The target is a phosphoribosyltransferase domain-containing protein from Kribbella.

Target sequence: MGSLYDVTPTVVVGPVSRGALVGALTAAALGVGFVEMRKNQAPATDSDRWVQRTTAPDYRDRHVVFGFRRDLVRAGDRVLLVDDWADTGATAVTARQLVEDSGAQWIGAACIVDALTDARLRHDLPLRALLNVRTL

Starting binder: MSFEELLRRAQRALDGMNDDDSEAMERLFEEDPELGERIIRRLAEVADRFVEQTPDPALKELFRRAFDELLALFRDALRRARRRR

Predicted starting complex, target first:
């Protein structure tokens, strides 16, 4: 897994819900911090700010707003997104935008099941997976 | 953050899941239930290897529990997809 990326992560980001489980476990295994990417919620807040972005619409013209607290990902961080399932890649693209908005370095995305049909996006993220549905 | 707090956060994330979190998976499973079975079988095999290769006993137990929960969710999604078919 580490040889798939040139740079070792300092932070793992995982989107709620199953991605947060897989992401937290990955962070624990790597010995790094974990940041949950929450969706469709701004926190009720005395806290100062969120970084947030909206996904591209899905096949039913729906979209999701993802975000996390601004102070959890800093310049100098090297961020890996971890999720359980990838089909459109919208979550991973949005996570990259959030990481770059934070001034941190995007490493790429990892997931358990790669069901992404867009080969160009898979390459450009990059996306790596334990299971690729195309080879099952 | 401590391992115990990480696990609590992961468990709360699981408890808060809704149908939208499984939609892509269920759609694939509806279209190809046999592929769904293969995915679940391979995930179980990968989970077993990952747990076996984890040296820390406490972390090994956490991974086993987390993978068992994840597999249960995938199996439930496949079951729901089959009923819709």
């Amino acid at each position: 897994m580490g040889s798939l990326y040139d740079v070792t992560p300092t932070v793992v980001v995982g989107p709620v819900s199953r991605g947060a489980l897989v992401g937290a476990l990955t962070a624990a295994a790597l010995g790094v911090g974990f940041v949950e990417m929450r969706k469709n919620q701004a926190p009720a807040t005395d806290s100062d700010r969120w970084v947030q972005r909206t996904t591209a619409p899905d096949y039913r013209d729906r979209h999701v707003v993802f975000g996390f607290r601004r102070d959890l990902v800093r310049a100098g961080d090297r961020v890996l997104l971890v999720d359980d399932w990838a089909d459109t890649g919208a979550t991973a693209v949005t996570a990259r935008q959030l990481v770059e908005d934070s001034g941190a370095q995007w490493i790429g995305a990892a997931c358990i099941v790669d069901a992404l049909t867009d080969a160009r996006l898979r390459h450009d993220l990059p996306l790596r997976a334990l299971l690729n549905v195309r080879t099952l | 953050m401590s391992f115990e707090e990480l696990l609590r956060r992961a468990q709360r994330a699981l408890d808060g899941m809704n149908d939208d979190d499984s939609e892509a998976m269920e759609r694939l499973f509806e279209e190809d239930p046999e592929l769904g079975e293969r995915i679940i079988r391979r995930l179980a095999e990968v989970a077993d290897r990952f747990v076996e290769q984890t040296p820390d006993p406490a972390l090994k137990e956490l991974f086993r529990r987390a993978f068992d929960e994840l597999l249960a969710l995938f199996r439930d999604a496949l079951r729901r997809a089959r009923r819709r078919r």

All structures and binding outcomes here are computed predictions, not measurements.

## Mutant 1: L35W

Each mutant is compared with the template, the best design so far, initially the starting binder. Binder L35, in helix 3, rests against target L136. What is the expected effect of L35W on binding?

Result: It is expected to diminish binding greatly. No reliable bound arrangement emerges, perhaps because tryptophan is too bulky here.

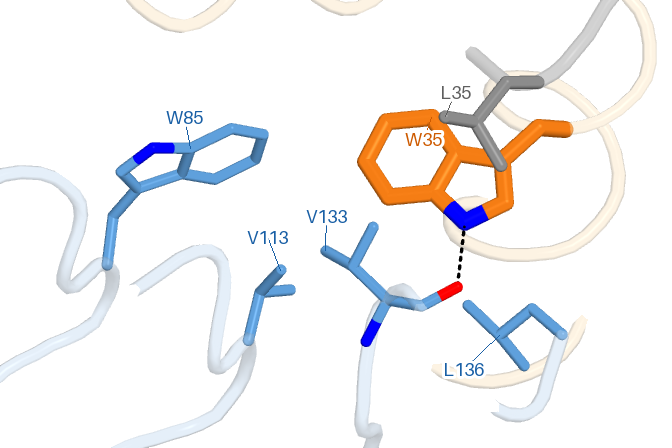
Binder L35W near target V133 and L136, with the old side chain gray, the new one orange and target residues blue. In every panel, a dashed line is a polar contact in that particular model; the description keeps to bonds found in a majority of the models.

## Mutant 2: L6A

Binder L6, in helix 1, touches target A24 and F34. Is L6A an upgrade or a downgrade?

Result: Neither; predicted binding barely moves. Alanine still reaches F34, suggesting that leucine's extra bulk contributes little.

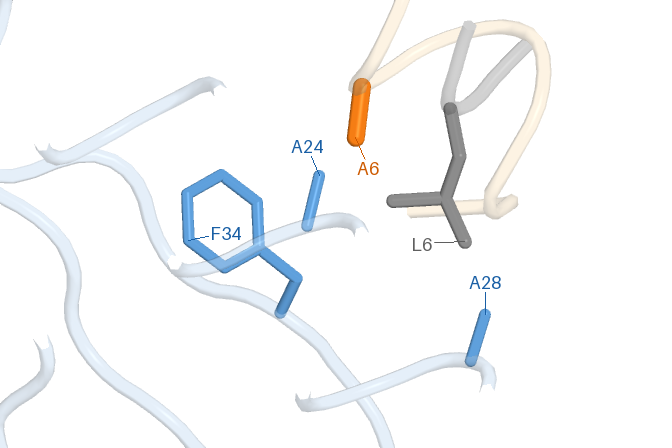
Binder L6A near target A24, A28 and F34.

## Mutant 3: F29I and A66Q

Binder F29, in helix 2, contacts target W85, while A66, in helix 4, contacts target L21. With F29I and A66Q, would this binder be worse at holding the target, or better?

Result: Worse, by prediction. Q66 touches target L21 and V22 and makes a backbone hydrogen bond with R18, but binder I29 and L28 both lose hold of W85. Loosened packing around that ring may outweigh the new contacts.

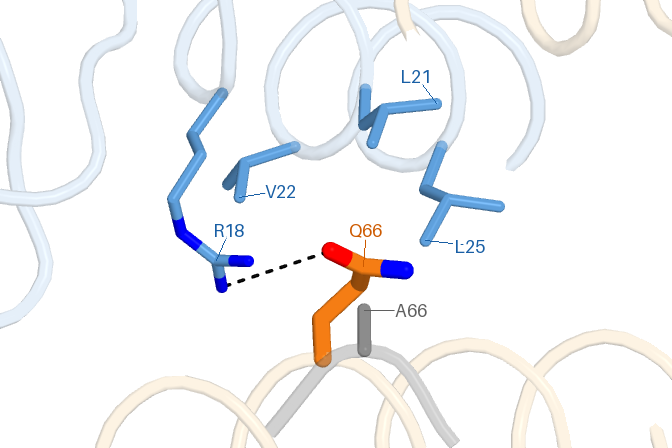
Binder A66Q near target R18, L21 and V22, with the old binder overlaid on the new pose.

## Mutant 4: A10W and R42F

Binder A10, in helix 1, meets target L21, and R42, in helix 3, lies against target L131 and L136. Does binding rise with A10W and R42F?

Result: No, predicted binding falls sharply, and the binder cannot be placed with confidence. Either new ring could crowd the interface.

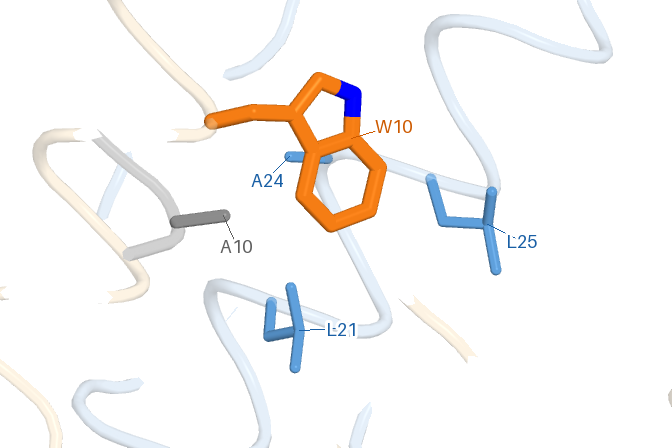
Binder A10W near target L21, A24 and L25.

## Mutant 5: D20E and F63I

Binder loop residue D20 grazes target R62, and F63, in helix 4, covers target L25 and A29. What is the net effect of D20E with F63I?

Result: A large predicted gain, and this mutant becomes the template. Binder E20 and N18 form backbone hydrogen bonds with target R18. I63 keeps L25, which binder A10 now also reaches. The smaller side chain may let the helices settle closer, though neither substitution can be credited alone.

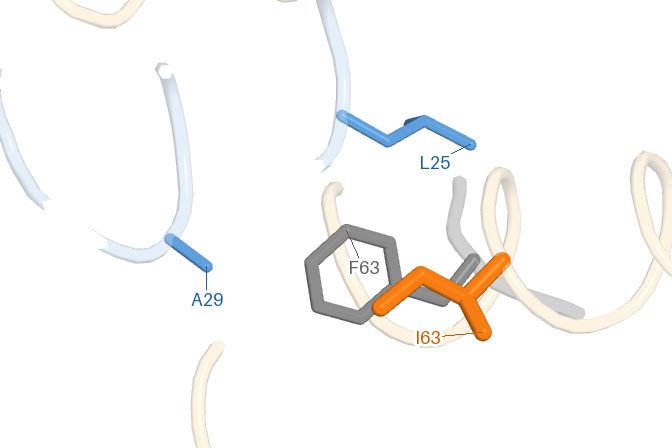
Binder F63I near target L25 and A29.

## Mutant 6: L6N

Binder L6 now sits against target A27, A28 and F34. How is L6N expected to affect binding?

Result: It is expected to enhance binding, and joins D20E and F63I in the template. N6 keeps both alanine contacts and hydrogen-bonds to the backbone of target V32, while binder R9 takes over F34. That bond, which neither leucine nor alanine side chains can offer, probably explains the gain.

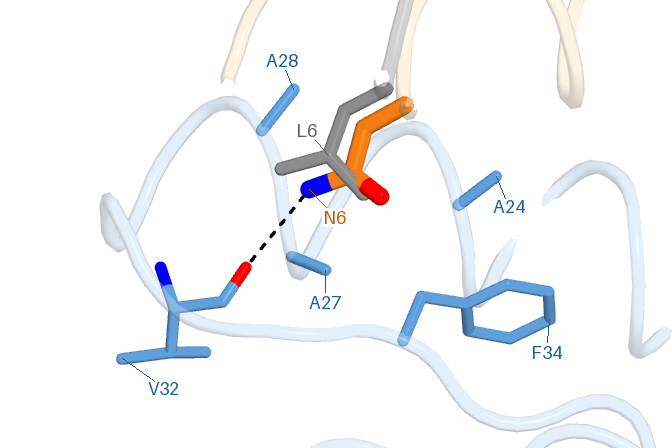
Binder L6N near target A27, A28, V32 and F34.

## Mutant 7: S2T and M17L

Binder S2, near the N-terminus, has no stable target contact, and loop residue M17 leans on target R18. Is S2T with M17L an upgrade or a downgrade?

Result: A sideways move in predicted binding, so the template stays. T2 only brushes target V32 and G33, and L17 touches R18 and L21. Both substitutions largely preserve the original chemistry.

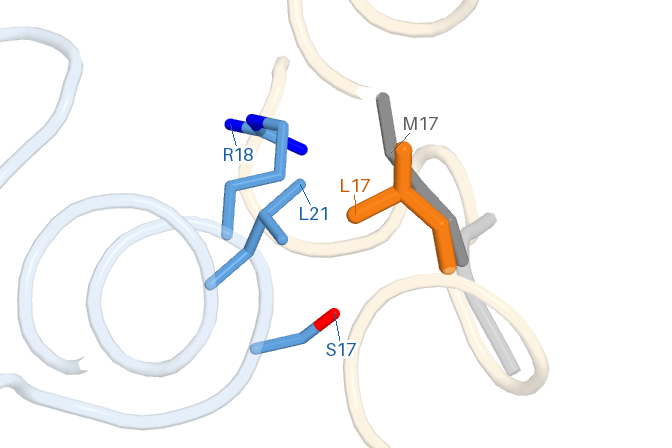
Binder M17L near target S17, R18 and L21.

## Mutant 8: A24G

Binder A24, in helix 2, abuts target D87. Would A24G weaken the binder's grip on the target or strengthen it?

Result: Neither, in the prediction. Glycine only skims target W85 and D87, so the lost methyl group apparently matters little.

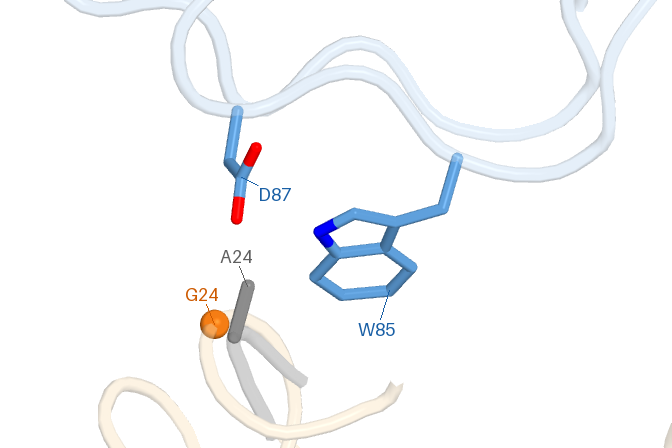
Binder A24G near target W85 and D87.

## Mutant 9: R9A and N18S

Binder R9, in helix 1, touches target F34, and loop residue N18 has a backbone hydrogen bond with target R18. Does binding rise after R9A and N18S?

Result: No, predicted binding stays flat. Both contacts survive, suggesting that neither needs the original side chain.

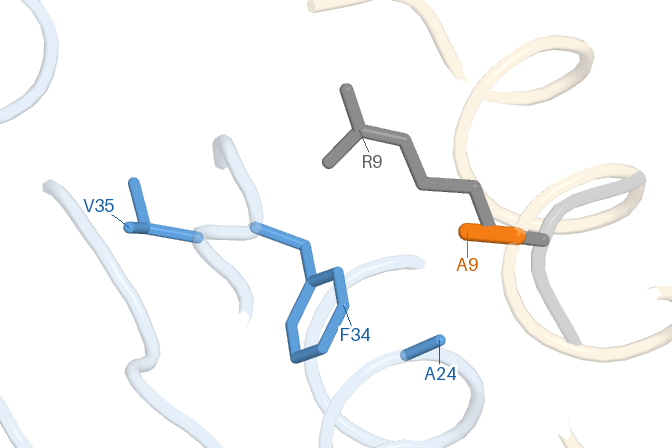
Binder R9A near target A24, F34 and V35.

## Mutant 10: M17L and D21G

Binder M17 contacts target R18. In the same loop, D21 makes a backbone hydrogen bond with R18 and a salt bridge with target K39. What is the net effect of M17L with D21G?

Result: No net effect is predicted. G21 keeps the backbone bond, and L17 adds target L21. The K39 salt bridge disappears, as does the one between binder E23 and target R62, so both seem dispensable in this setting.

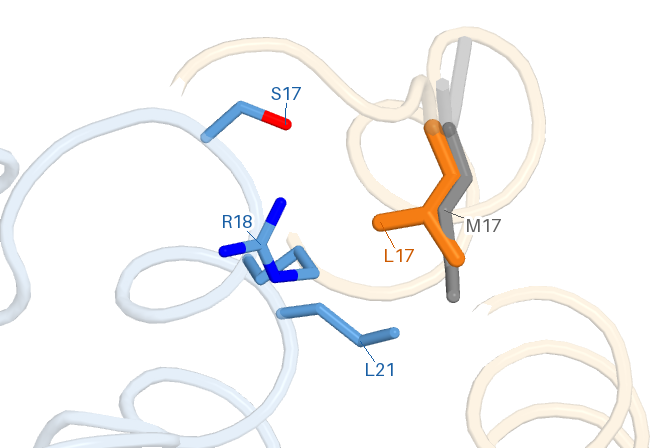
Binder M17L near target S17, R18 and L21.

## Mutant 11: F3I and E23A

Binder F3, in helix 1, touches target A28. E23, in helix 2, lies along target Y59, hydrogen-bonds to it and pairs with R62. What should F3I with E23A do to binding?

Result: They are expected to diminish it greatly. Neither new residue holds a steady contact, and binder R27 also loses its hydrogen bond to Y59. Dismantling this polar network is a plausible cause, though losing F3 may contribute.

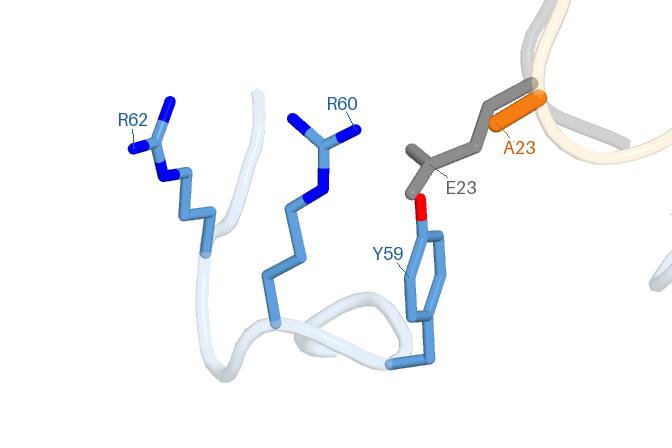
Binder E23A near target Y59, R60 and R62.

## Mutant 12: N6F and L14E

In binder helix 1, N6 touches target A27 and A28 and bonds to the V32 backbone, while L14 contacts target L21. Is N6F with L14E an upgrade or a downgrade?

Result: A steep predicted downgrade. F6 lands on L21 instead, and E14 has no lasting contact. The helix appears displaced, perhaps through losing the V32 bond or bringing charge to a hydrophobic patch.

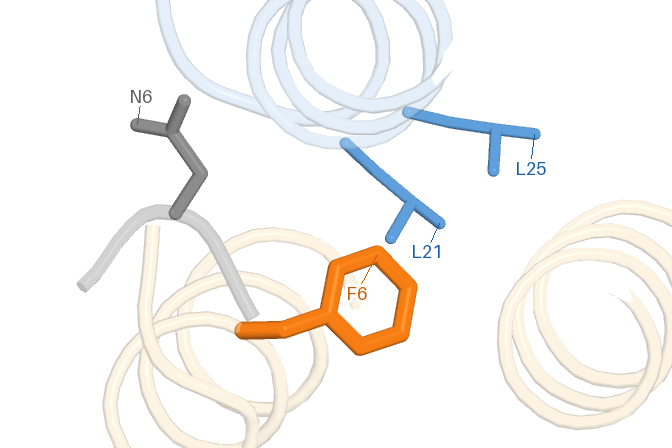
Binder N6F near target L21 and L25, with the old binder overlaid on the new pose.

## Mutant 13: D21G

Binder D21 links the loop to target R18 and K39. Would D21G on its own give a worse binder or a better one?

Result: Far worse, by prediction. G21 scarcely reaches target R18, and binder N18 loses its bond there too. Glycine may loosen the loop, with L17 compensating in mutant 10. The contacts leave this unexplained, since M17 also reaches target L21 here.

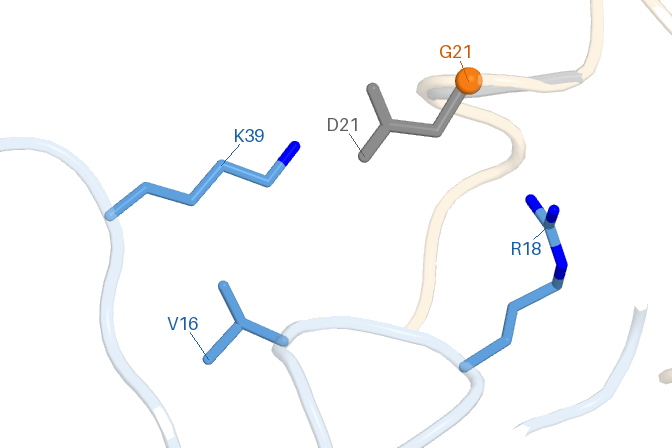
Binder D21G near target V16, R18 and K39.

## Mutant 14: L7W and S22Y

Binder L7, in helix 1, lightly touches target A28, and loop residue S22 grazes target R18. Does binding rise with L7W and S22Y?

Result: No, predicted binding drops steeply, with no dependable model of the complex. One or both sites may lack room for a large ring.

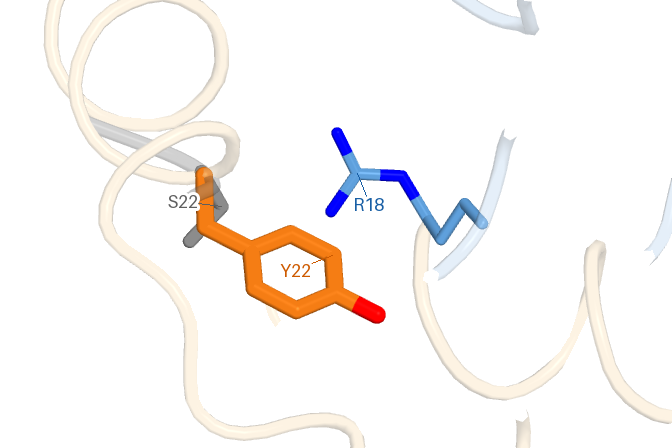
Binder S22Y near target R18.

## Mutant 15: M25D and I39V

Binder M25, in helix 2, lies against target W85, and I39, in helix 3, against target L136. What is the net effect of M25D with I39V?

Result: A large predicted loss. V39 keeps L136, while D25 still touches W85, hydrogen-bonds to it and forms a salt bridge with target R18. However, binder N18, E20 and D21 lose their backbone bonds with R18. The new charge may draw that arginine away from the loop.

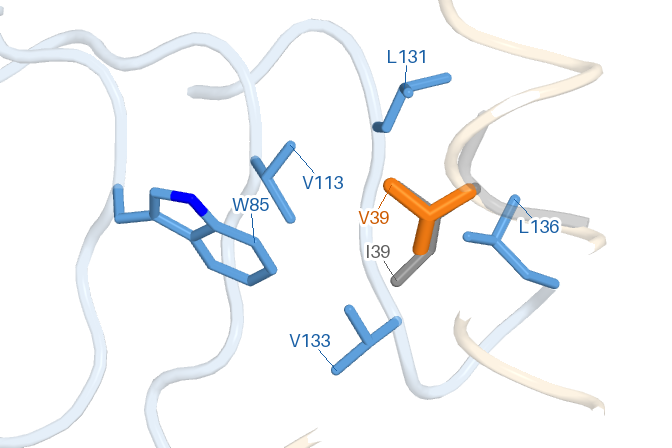
Binder I39V near target L131, V133 and L136.

## Mutant 16: I63L and F74L

In binder helix 4, I63 contacts target L25, and F74 contacts target W85 and V113. What is the expected effect of I63L with F74L?

Result: They are expected to have essentially no effect. L63 keeps L25, and L74 keeps W85 but loses V113. Leucine seems to supply enough hydrophobic surface at both sites.

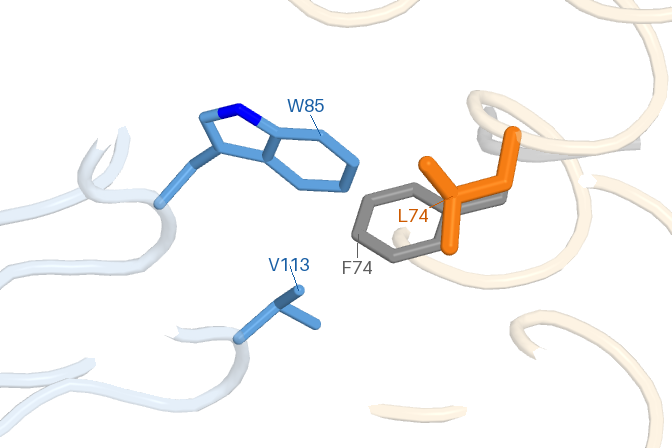
Binder F74L near target W85 and V113.

## What this target wants

The best design overall is mutant 6, carrying L6N, D20E and F63I, with predicted binding far better than the starting binder's.

Final binder: MSFEENLRRAQRALDGMNDEDSEAMERLFEEDPELGERIIRRLAEVADRFVEQTPDPALKELIRRAFDELLALFRDALRRARRRR

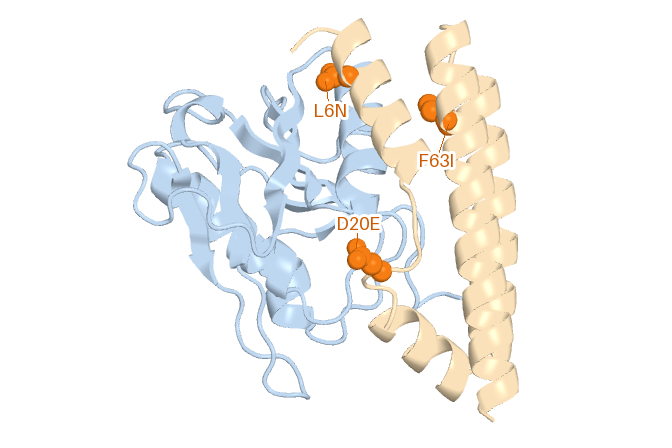
The final complex, with the target pale blue, the binder pale orange and the substituted side chains as orange spheres.

The predictions favor hydrophobic contact in three areas. Binder A10, L14, I63 and A66 cover target L21 and L25, with leucine also tolerated at 63. Binder M25, L28, F29 and F74 surround target W85. Binder L35, I39 and the long side chain of R42 meet target L136.

They also favor well-placed polar groups: binder N6 for the target V32 backbone, E23 and R27 for target Y59, and a loop containing E20 and D21 that keeps its backbone bonds with target R18. Binder positions 9, 18 and 24 accept smaller residues.

They disfavor tryptophan at binder position 35 and glycine at 21 on its own. Large rings at 6, 7, 10, 22 or 42, acids at 14 or 25, and trimming E23 also warrant caution, although each appears only alongside another substitution.